Side-chain replacements in a nanobody against a Pannonibacter DUF1653 protein

The target is a DUF1653 domain-containing protein from Pannonibacter, and the binder is a nanobody (VHH).

Target sequence: MGAASLAGGLDPALRGSLWRHRKTQGVYRIVGRCRIEASGLHAFLYQGQDGTIWARPVDEFLDGRFERLTGEQDA

Starting nanobody: EVQLVESGGGLVQAGGSLRLSCAASGFTVSSKAMDWYRQAPGKQRVVVASIYIDGSTNYSNSVKGRFTISRDNAKNTVYLQMNSLKPEDTAVYYCAAILLDTDAGLATYYWGQGTQVTVSS

Predicted structure:
């Protein structure tokens, strides 16, 4: 099947998704994608609860340090 | 050309088991995060299991302890072993991956066509 809509180069299924950093338990929301000029790598932009926006290369973000939170989580 | 092809769905009695397969082509499953999503009738499509690049896994609370995601890198295939199935697990199950088209600079979610799982009481 083909690609979904890529507004800003980021699939709508990823935009706004919530992720928990396994080591720190911090919760982040994916808010965008950028390209790192020096390396050419694509990065997710993700925002913590204090409002700080972080960038990390996509494959590094997806290496297992963050786990995606689902809507099926119990309280 | 990227393709994800799910198989293994069907009708099963509550308490039973099924193993779903997702055969991938056009990329290496071990180099990407892979997800299983499901969509029950009238519901949003939700992620239920993930396997990350380092091989670690994550599960939604509704399936934790009953479902196991795994991969066979030699067959370029991801599996979802579903045990202790409940009628609430009835849904279309989708395999998904995020791939980067480096020439176009796009991050794209690729989906399979889905496989139906129906759990009867």
């Amino acid at each position: 099947m083909g690609a979904a809509s890529l507004a800003g180069g980021l699939d709508p299924a990823l935009r706004g998704s919530l992720w928990r950093h396994r080591k720190t338990q911090g919760v982040y929301r994916i808010v965008g994608r950028c390209r790192i000029e020096a390396s050419g790598l694509h990065a997710f932009l993700y925002q913590g609860q204090d409002g700080t926006i972080w960038a990390r290369p996509v494959d590094e973000f997806l290496d297992g340090r963050f786990e995606r939170l689902t809507g099926e989580q119990d309280a | 050309e990227v393709q994800l092809v799910e198989s293994g769905g069907g009708l099963v009695q509550a308490g039973g088991s099924l193993r779903l397969s997702c055969a991938a082509s056009g990329f290496t499953v071990s180099s990407k995060a892979m997800d299983w999503y499901r969509q029950a009738p009238g519901k949003q499509r939700v992620v239920v299991a993930s396997i990350y690049i380092d091989g670690s896994t994550n599960y939604s609370n509704s399936v934790k302890g009953r479902f196991t995601i795994s991969r066979d890198n030699a067959k370029n295939t991801v599996y979802l072993q579903m045990n202790s199935l409940k009628p609430e697990d009835t849904a279309v199950y989708y395999c998904a991956a995020i791939l980067l088209d480096t020439d176009a600079g796009l991050a794209t979610y690729y989906w399979g066509q889905g496989t139906q799982v129906t759990v009867s009481s």

Residues are numbered sequentially along each chain, without an antibody numbering scheme. The site spans loops, strands and a helix of the target. The nanobody's CDR2 lies along target L62 to R68, its CDR3 meets target L6 to L14 as well as R33, H42 and V58, and CDR1 and the framework add further contacts. Nothing here is measured: all structures and binding effects are computational predictions.

Each trial makes one or two replacements in the baseline, the best nanobody so far, and is compared with it.

1. What does A104->T do at a CDR3 position with no steady target contact? Result: The replacement is computed to be neutral and is not kept. T104 only grazes target A7, probably too lightly to matter.

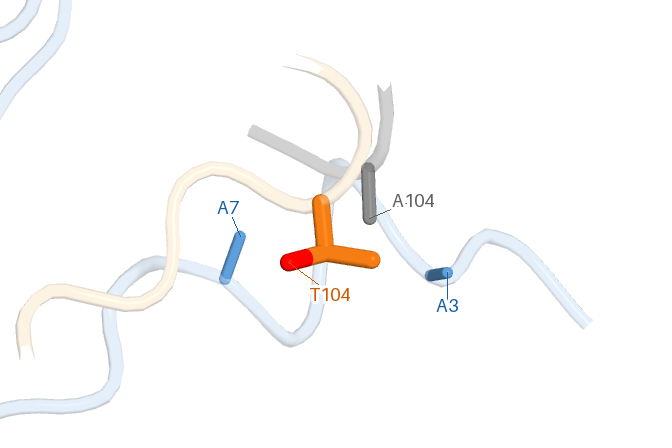
A104->T near target A3 and A7, with the old side chain gray, the new one orange and target residues blue. Each close-up shows one of several predicted models, with close polar atoms joined by dashes; the description keeps to bonds found in a majority of the models.

2. In CDR2, N58 rests against target E67 and hydrogen-bonds to the backbone of target R68. How does N58->S fare? Result: It is computed to be favorable and enters the baseline. S58 just brushes target R22, E67 and R68, while binder K32 loses its salt bridge to target D59 and binder S60 its hydrogen bond to target E72. These losses do not explain the gain, though a smaller residue may fit with less strain.

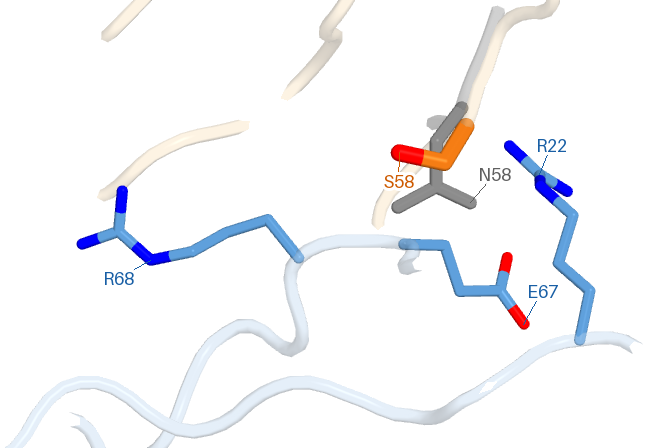
N58->S with target R22, E67 and R68.

3. A107 in CDR3 forms backbone hydrogen bonds with target G9 and D11. What follows from A107->I? Result: The change is computed to be strongly favorable and is carried forward. I107 keeps both bonds and packs against target L10, R33, F44 and V58, although binder L100 loses contact with that valine. The branched side chain probably fills a largely hydrophobic pocket that alanine is too short to reach.

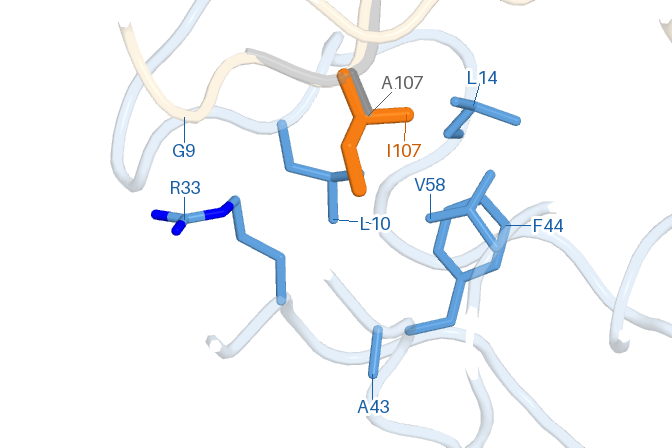
A107->I among target G9, L10, L14, R33, F44 and V58.

4. In CDR3, the backbone of G105 hydrogen-bonds to target R33. Binder Y109 lies against target D11, A13 and L14, with a backbone hydrogen bond to D11 and a side-chain one to target R68. What if G105->L and Y109->E are made together? Result: The pair is computed to be strongly unfavorable, so the baseline stands. L105 trades its bond for contact with target H42. E109 keeps the backbone bond and, like binder D35, gains a salt bridge to target R68, but the ring's packing is gone. Either replacement could be responsible.

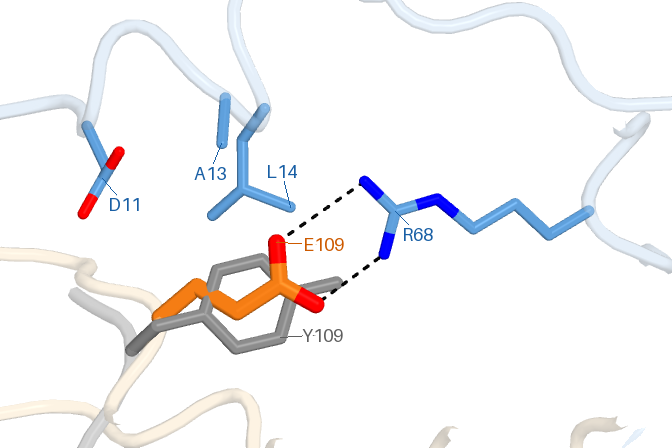
Y109->E with target D11, A13, L14 and R68.

5. A33 in CDR1 sits against target L62. What is the effect of A33->W? Result: Tryptophan is computed to be strongly unfavorable and is dropped. The variant cannot be placed reliably, so its contacts are unknown. A plausible inference is that the large ring has no room where a methyl group already meets the target.

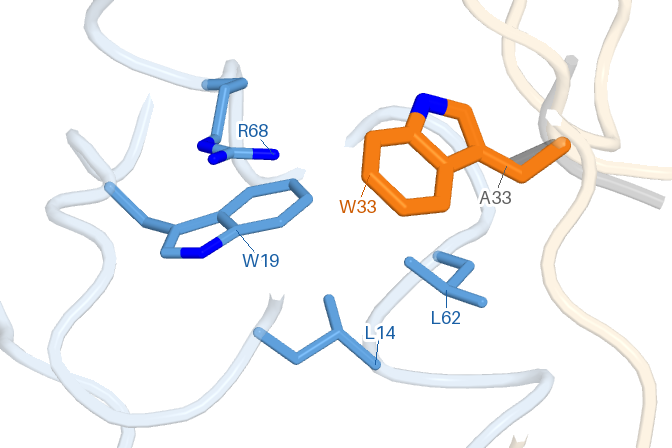
A33->W with target L14, W19, L62 and R68.

6. Binder A33 touches target L62, and binder Y109 touches target D11, A13, L14 and R68. How do A33->Q and Y109->K do together? Result: They are computed to be strongly unfavorable, and neither is kept. Q33 contacts target W19 and L62, while binder Y52 loses its contact with W19. K109 holds on to target D11 but leaves A13 and L14, and brings a positive charge close to target R68. Crowding, lost packing and repulsion may all contribute.

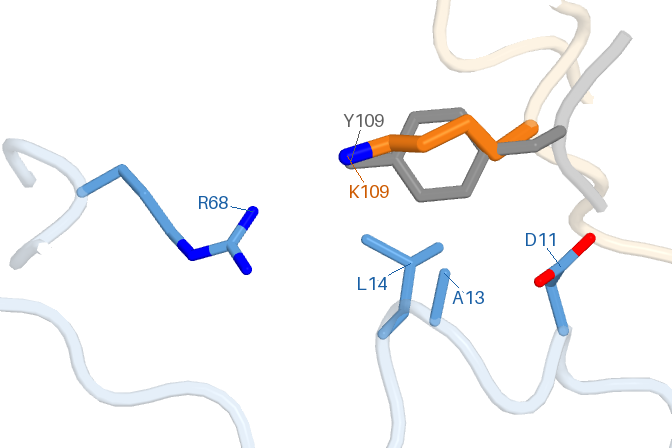
Y109->K with target D11, A13, L14 and R68.

7. I53 in CDR2 packs against target D59, L62 and D63 and shares a backbone hydrogen bond with L62, while L106 in CDR3 touches target L6 and G9. What comes of I53->H with L106->Y? Result: The combination is computed to be unfavorable, leaving the baseline as it is. Both positions keep their partners, although binder T108 loses a hydrogen bond to target D11. The contacts offer no clear explanation.

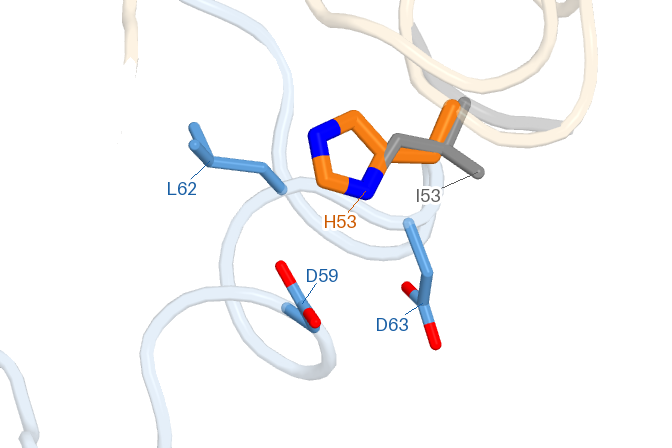
I53->H beside target D59, L62 and D63.

8. S56 in CDR2 lightly touches target R22 and G64, and I98 in CDR3 rests on target L14 and L62. What happens with S56->Y and I98->Y? Result: Together they are computed to be strongly unfavorable and are set aside. Y56 packs against target R22 and E67, hydrogen-bonding to the latter, and Y98 adds target F44 and V58 to its contacts. However, binder I107 loses its bond to target G9 and its packing with L10, and binder T57 loses its backbone bond to target R22. The added bulk may push these neighbors out of place.

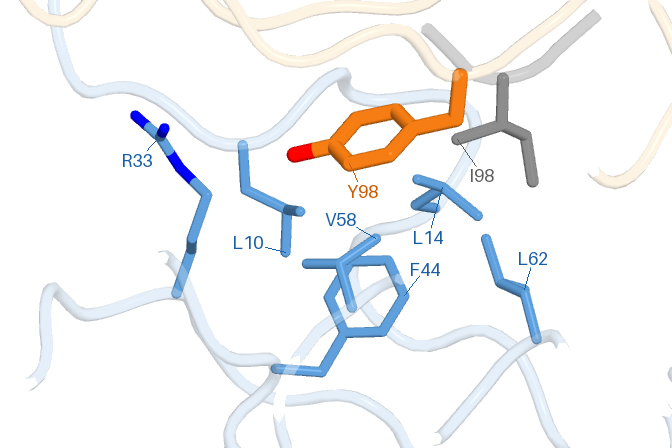
I98->Y among target L10, L14, R33, F44, V58 and L62.

9. Binder I53 lies against target D59, L62 and D63, while binder Y109 covers target D11, A13 and L14 and hydrogen-bonds to R68. Where do I53->F and Y109->F lead? Result: This pair is computed to be strongly unfavorable and is not adopted. F53 keeps its backbone bond but loses the packing. F109 keeps its packing but lacks the hydroxyl that bonds to target R68, which now pairs with binder D35. Shape at 53, the hydroxyl at 109, or both may matter.

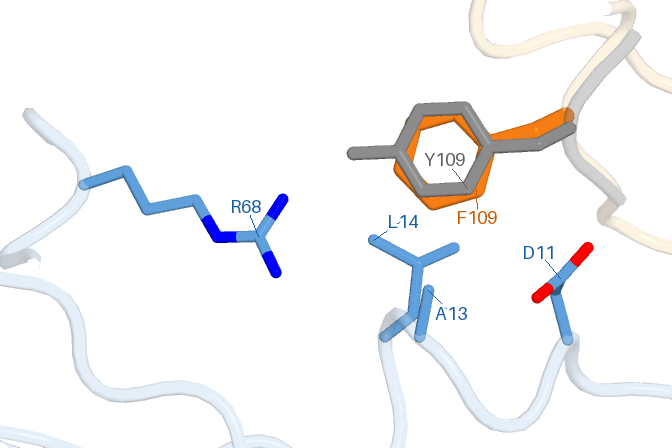
Y109->F with target D11, A13, L14 and R68.

10. Binder S56 only skims target R22 and G64. What does S56->Q bring? Result: The effect is computed to be neutral, and serine stays. Q56 packs against target R22 and hydrogen-bonds to the backbone of G64. The cost of ordering a flexible polar side chain and stripping its water may cancel that gain.

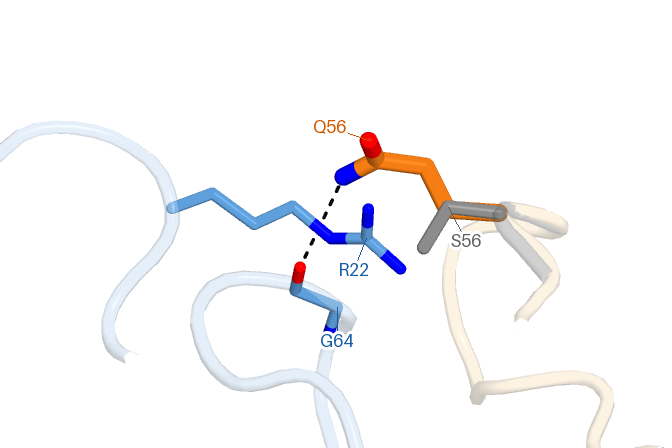
S56->Q beside target R22 and G64.

11. T108 in CDR3 hydrogen-bonds to target D11. How does T108->S compare? Result: It is computed to be about equivalent, so the baseline is unchanged. S108 touches target L6 instead, which suggests that the threonine's bond is dispensable.

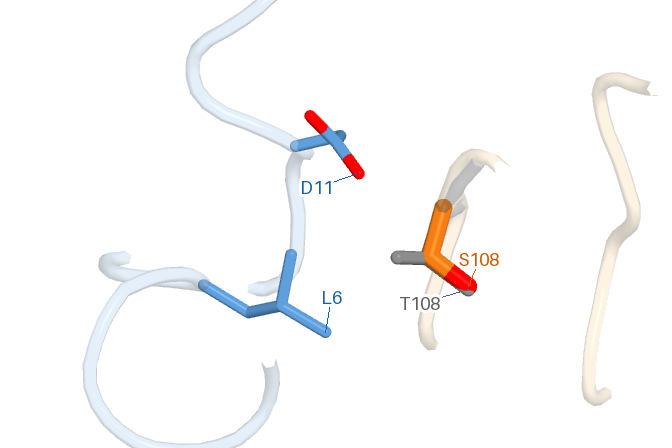
T108->S with target L6 and D11.

12. Binder Y109 contacts target D11, A13, L14 and R68. What does Y109->D do alone? Result: Aspartate is computed to be strongly unfavorable, and tyrosine remains. D109 keeps the backbone bond to target D11 and contact with L14, and forms a salt bridge with target R68, but no longer packs against D11 or A13. A charge pair apparently cannot substitute for the broad surface of the ring.

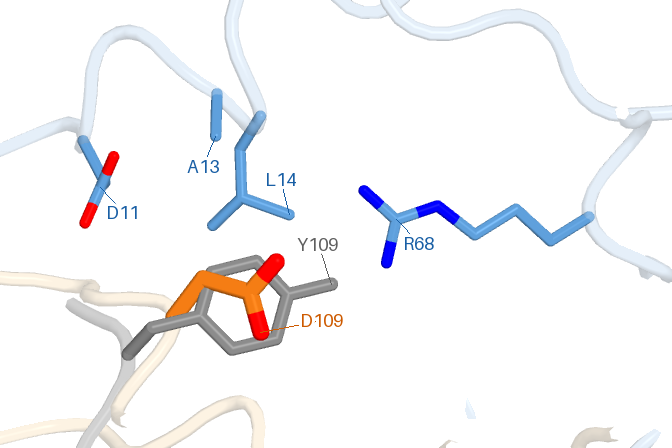
Y109->D with target D11, A13, L14 and R68.

13. T102 in CDR3 leans on target H42 and hydrogen-bonds to it through the backbone. What about T102->H? Result: The replacement is computed to be neutral and is not retained. H102 makes only faint contact with target H42, so the original interaction seems to contribute little.

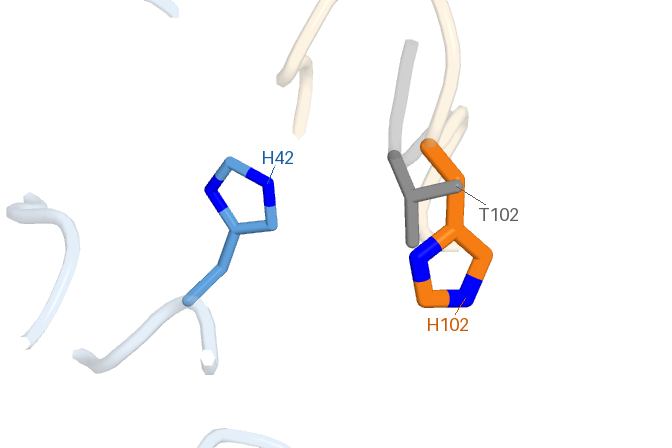
T102->H beside target H42.

14. Binder I53 packs against target D59, L62 and D63. How does the design respond to I53->A? Result: The shorter side chain is computed to be unfavorable, and isoleucine stays. A53 keeps the backbone bond to target L62 and contact with D63, but loses the packing against D59 and L62. That lost cover over the target helix is the likely cost.

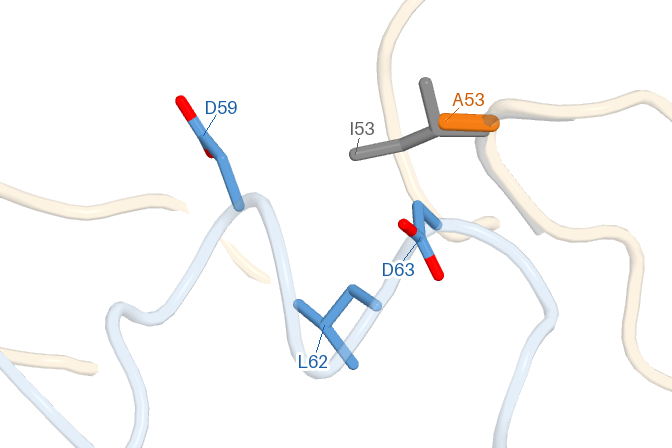
I53->A beside target D59, L62 and D63.

15. Binder S58 has only glancing contact with target R22, E67 and R68. What is the outcome of S58->K? Result: Lysine is computed to be unfavorable, so the baseline keeps serine. K58 packs against target E67, bonds to the backbone of R68 and forms a salt bridge with D74, while binder V47 loses contact with target R68. Asparagine makes the same E67 and R68 contacts and also trails serine, suggesting that a small residue suits this spot.

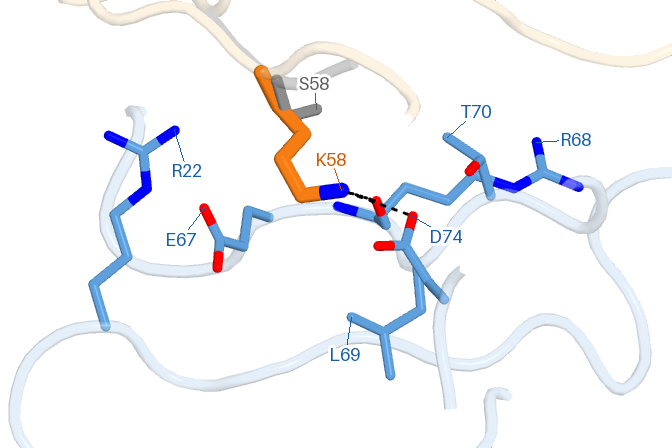
S58->K with target R22, E67, R68, L69, T70 and D74.

16. D54 in CDR2 touches target D63 and shares a backbone hydrogen bond with it, while binder A104 has no steady partner. What do D54->K and A104->T do together? Result: The pair is computed to be favorable, and both join the baseline. K54 keeps the same contacts, T104 grazes target R33 and H42, and binder L100 regains target V58. Since A104->T is neutral in trial 1, K54 is the likelier contributor, though it is not tested alone. It may relieve repulsion from target D63, even without a salt bridge.

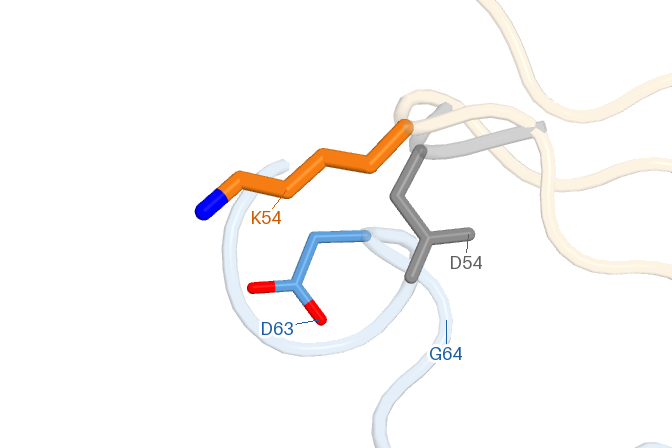
D54->K beside target D63 and G64.

17. The backbone of binder T102 hydrogen-bonds to target H42. What does T102->E change? Result: Glutamate is computed to be neutral, and threonine stays. E102 keeps the bond, as is reasonable for an interaction that needs no particular side chain.

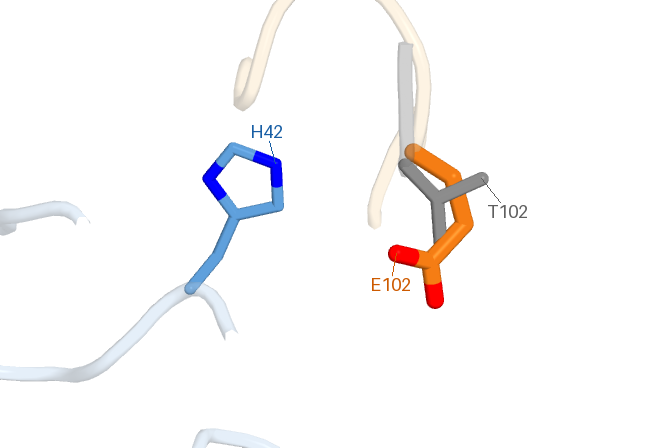
T102->E beside target H42.

The best design overall carries D54->K, N58->S, A104->T and A107->I, and is computed to be strongly favorable relative to the start, with a confidently predicted interface.

Final nanobody: EVQLVESGGGLVQAGGSLRLSCAASGFTVSSKAMDWYRQAPGKQRVVVASIYIKGSTSYSNSVKGRFTISRDNAKNTVYLQMNSLKPEDTAVYYCAAILLDTDTGLITYYWGQGTQVTVSS

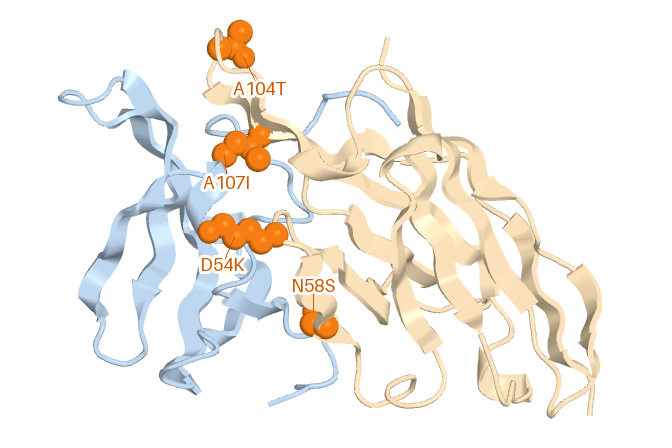
The final complex, with the target pale blue, the binder pale orange and side chains that differ from the start as orange spheres.

Against this target, the predictions favor a CDR3 that combines backbone hydrogen bonds to target G9 and D11 with well-fitted packing. Binder position 107 does best with a branched hydrophobic side chain, isoleucine, reaching target L10, F44 and V58. Position 109 favors tyrosine, which covers target A13 and L14 while bonding to R68. In CDR2, the predictions favor isoleucine at 53 against the target helix, a small serine at 58, and probably lysine over aspartate at 54. Binder Y37 and Y52 also hold target R68 but are untested, while positions 56, 102, 104 and 108 tolerate the single replacements tried.

The predictions argue against tryptophan at binder position 33, alanine at 53, longer polar residues at 58 and a charged residue in place of Y109. Less certainly, they disfavor added aromatic bulk at 53, 56 or 98, seen only in paired replacements. New salt bridges and extra contacts bring no predicted benefit in themselves, particularly when they come at the expense of existing packing.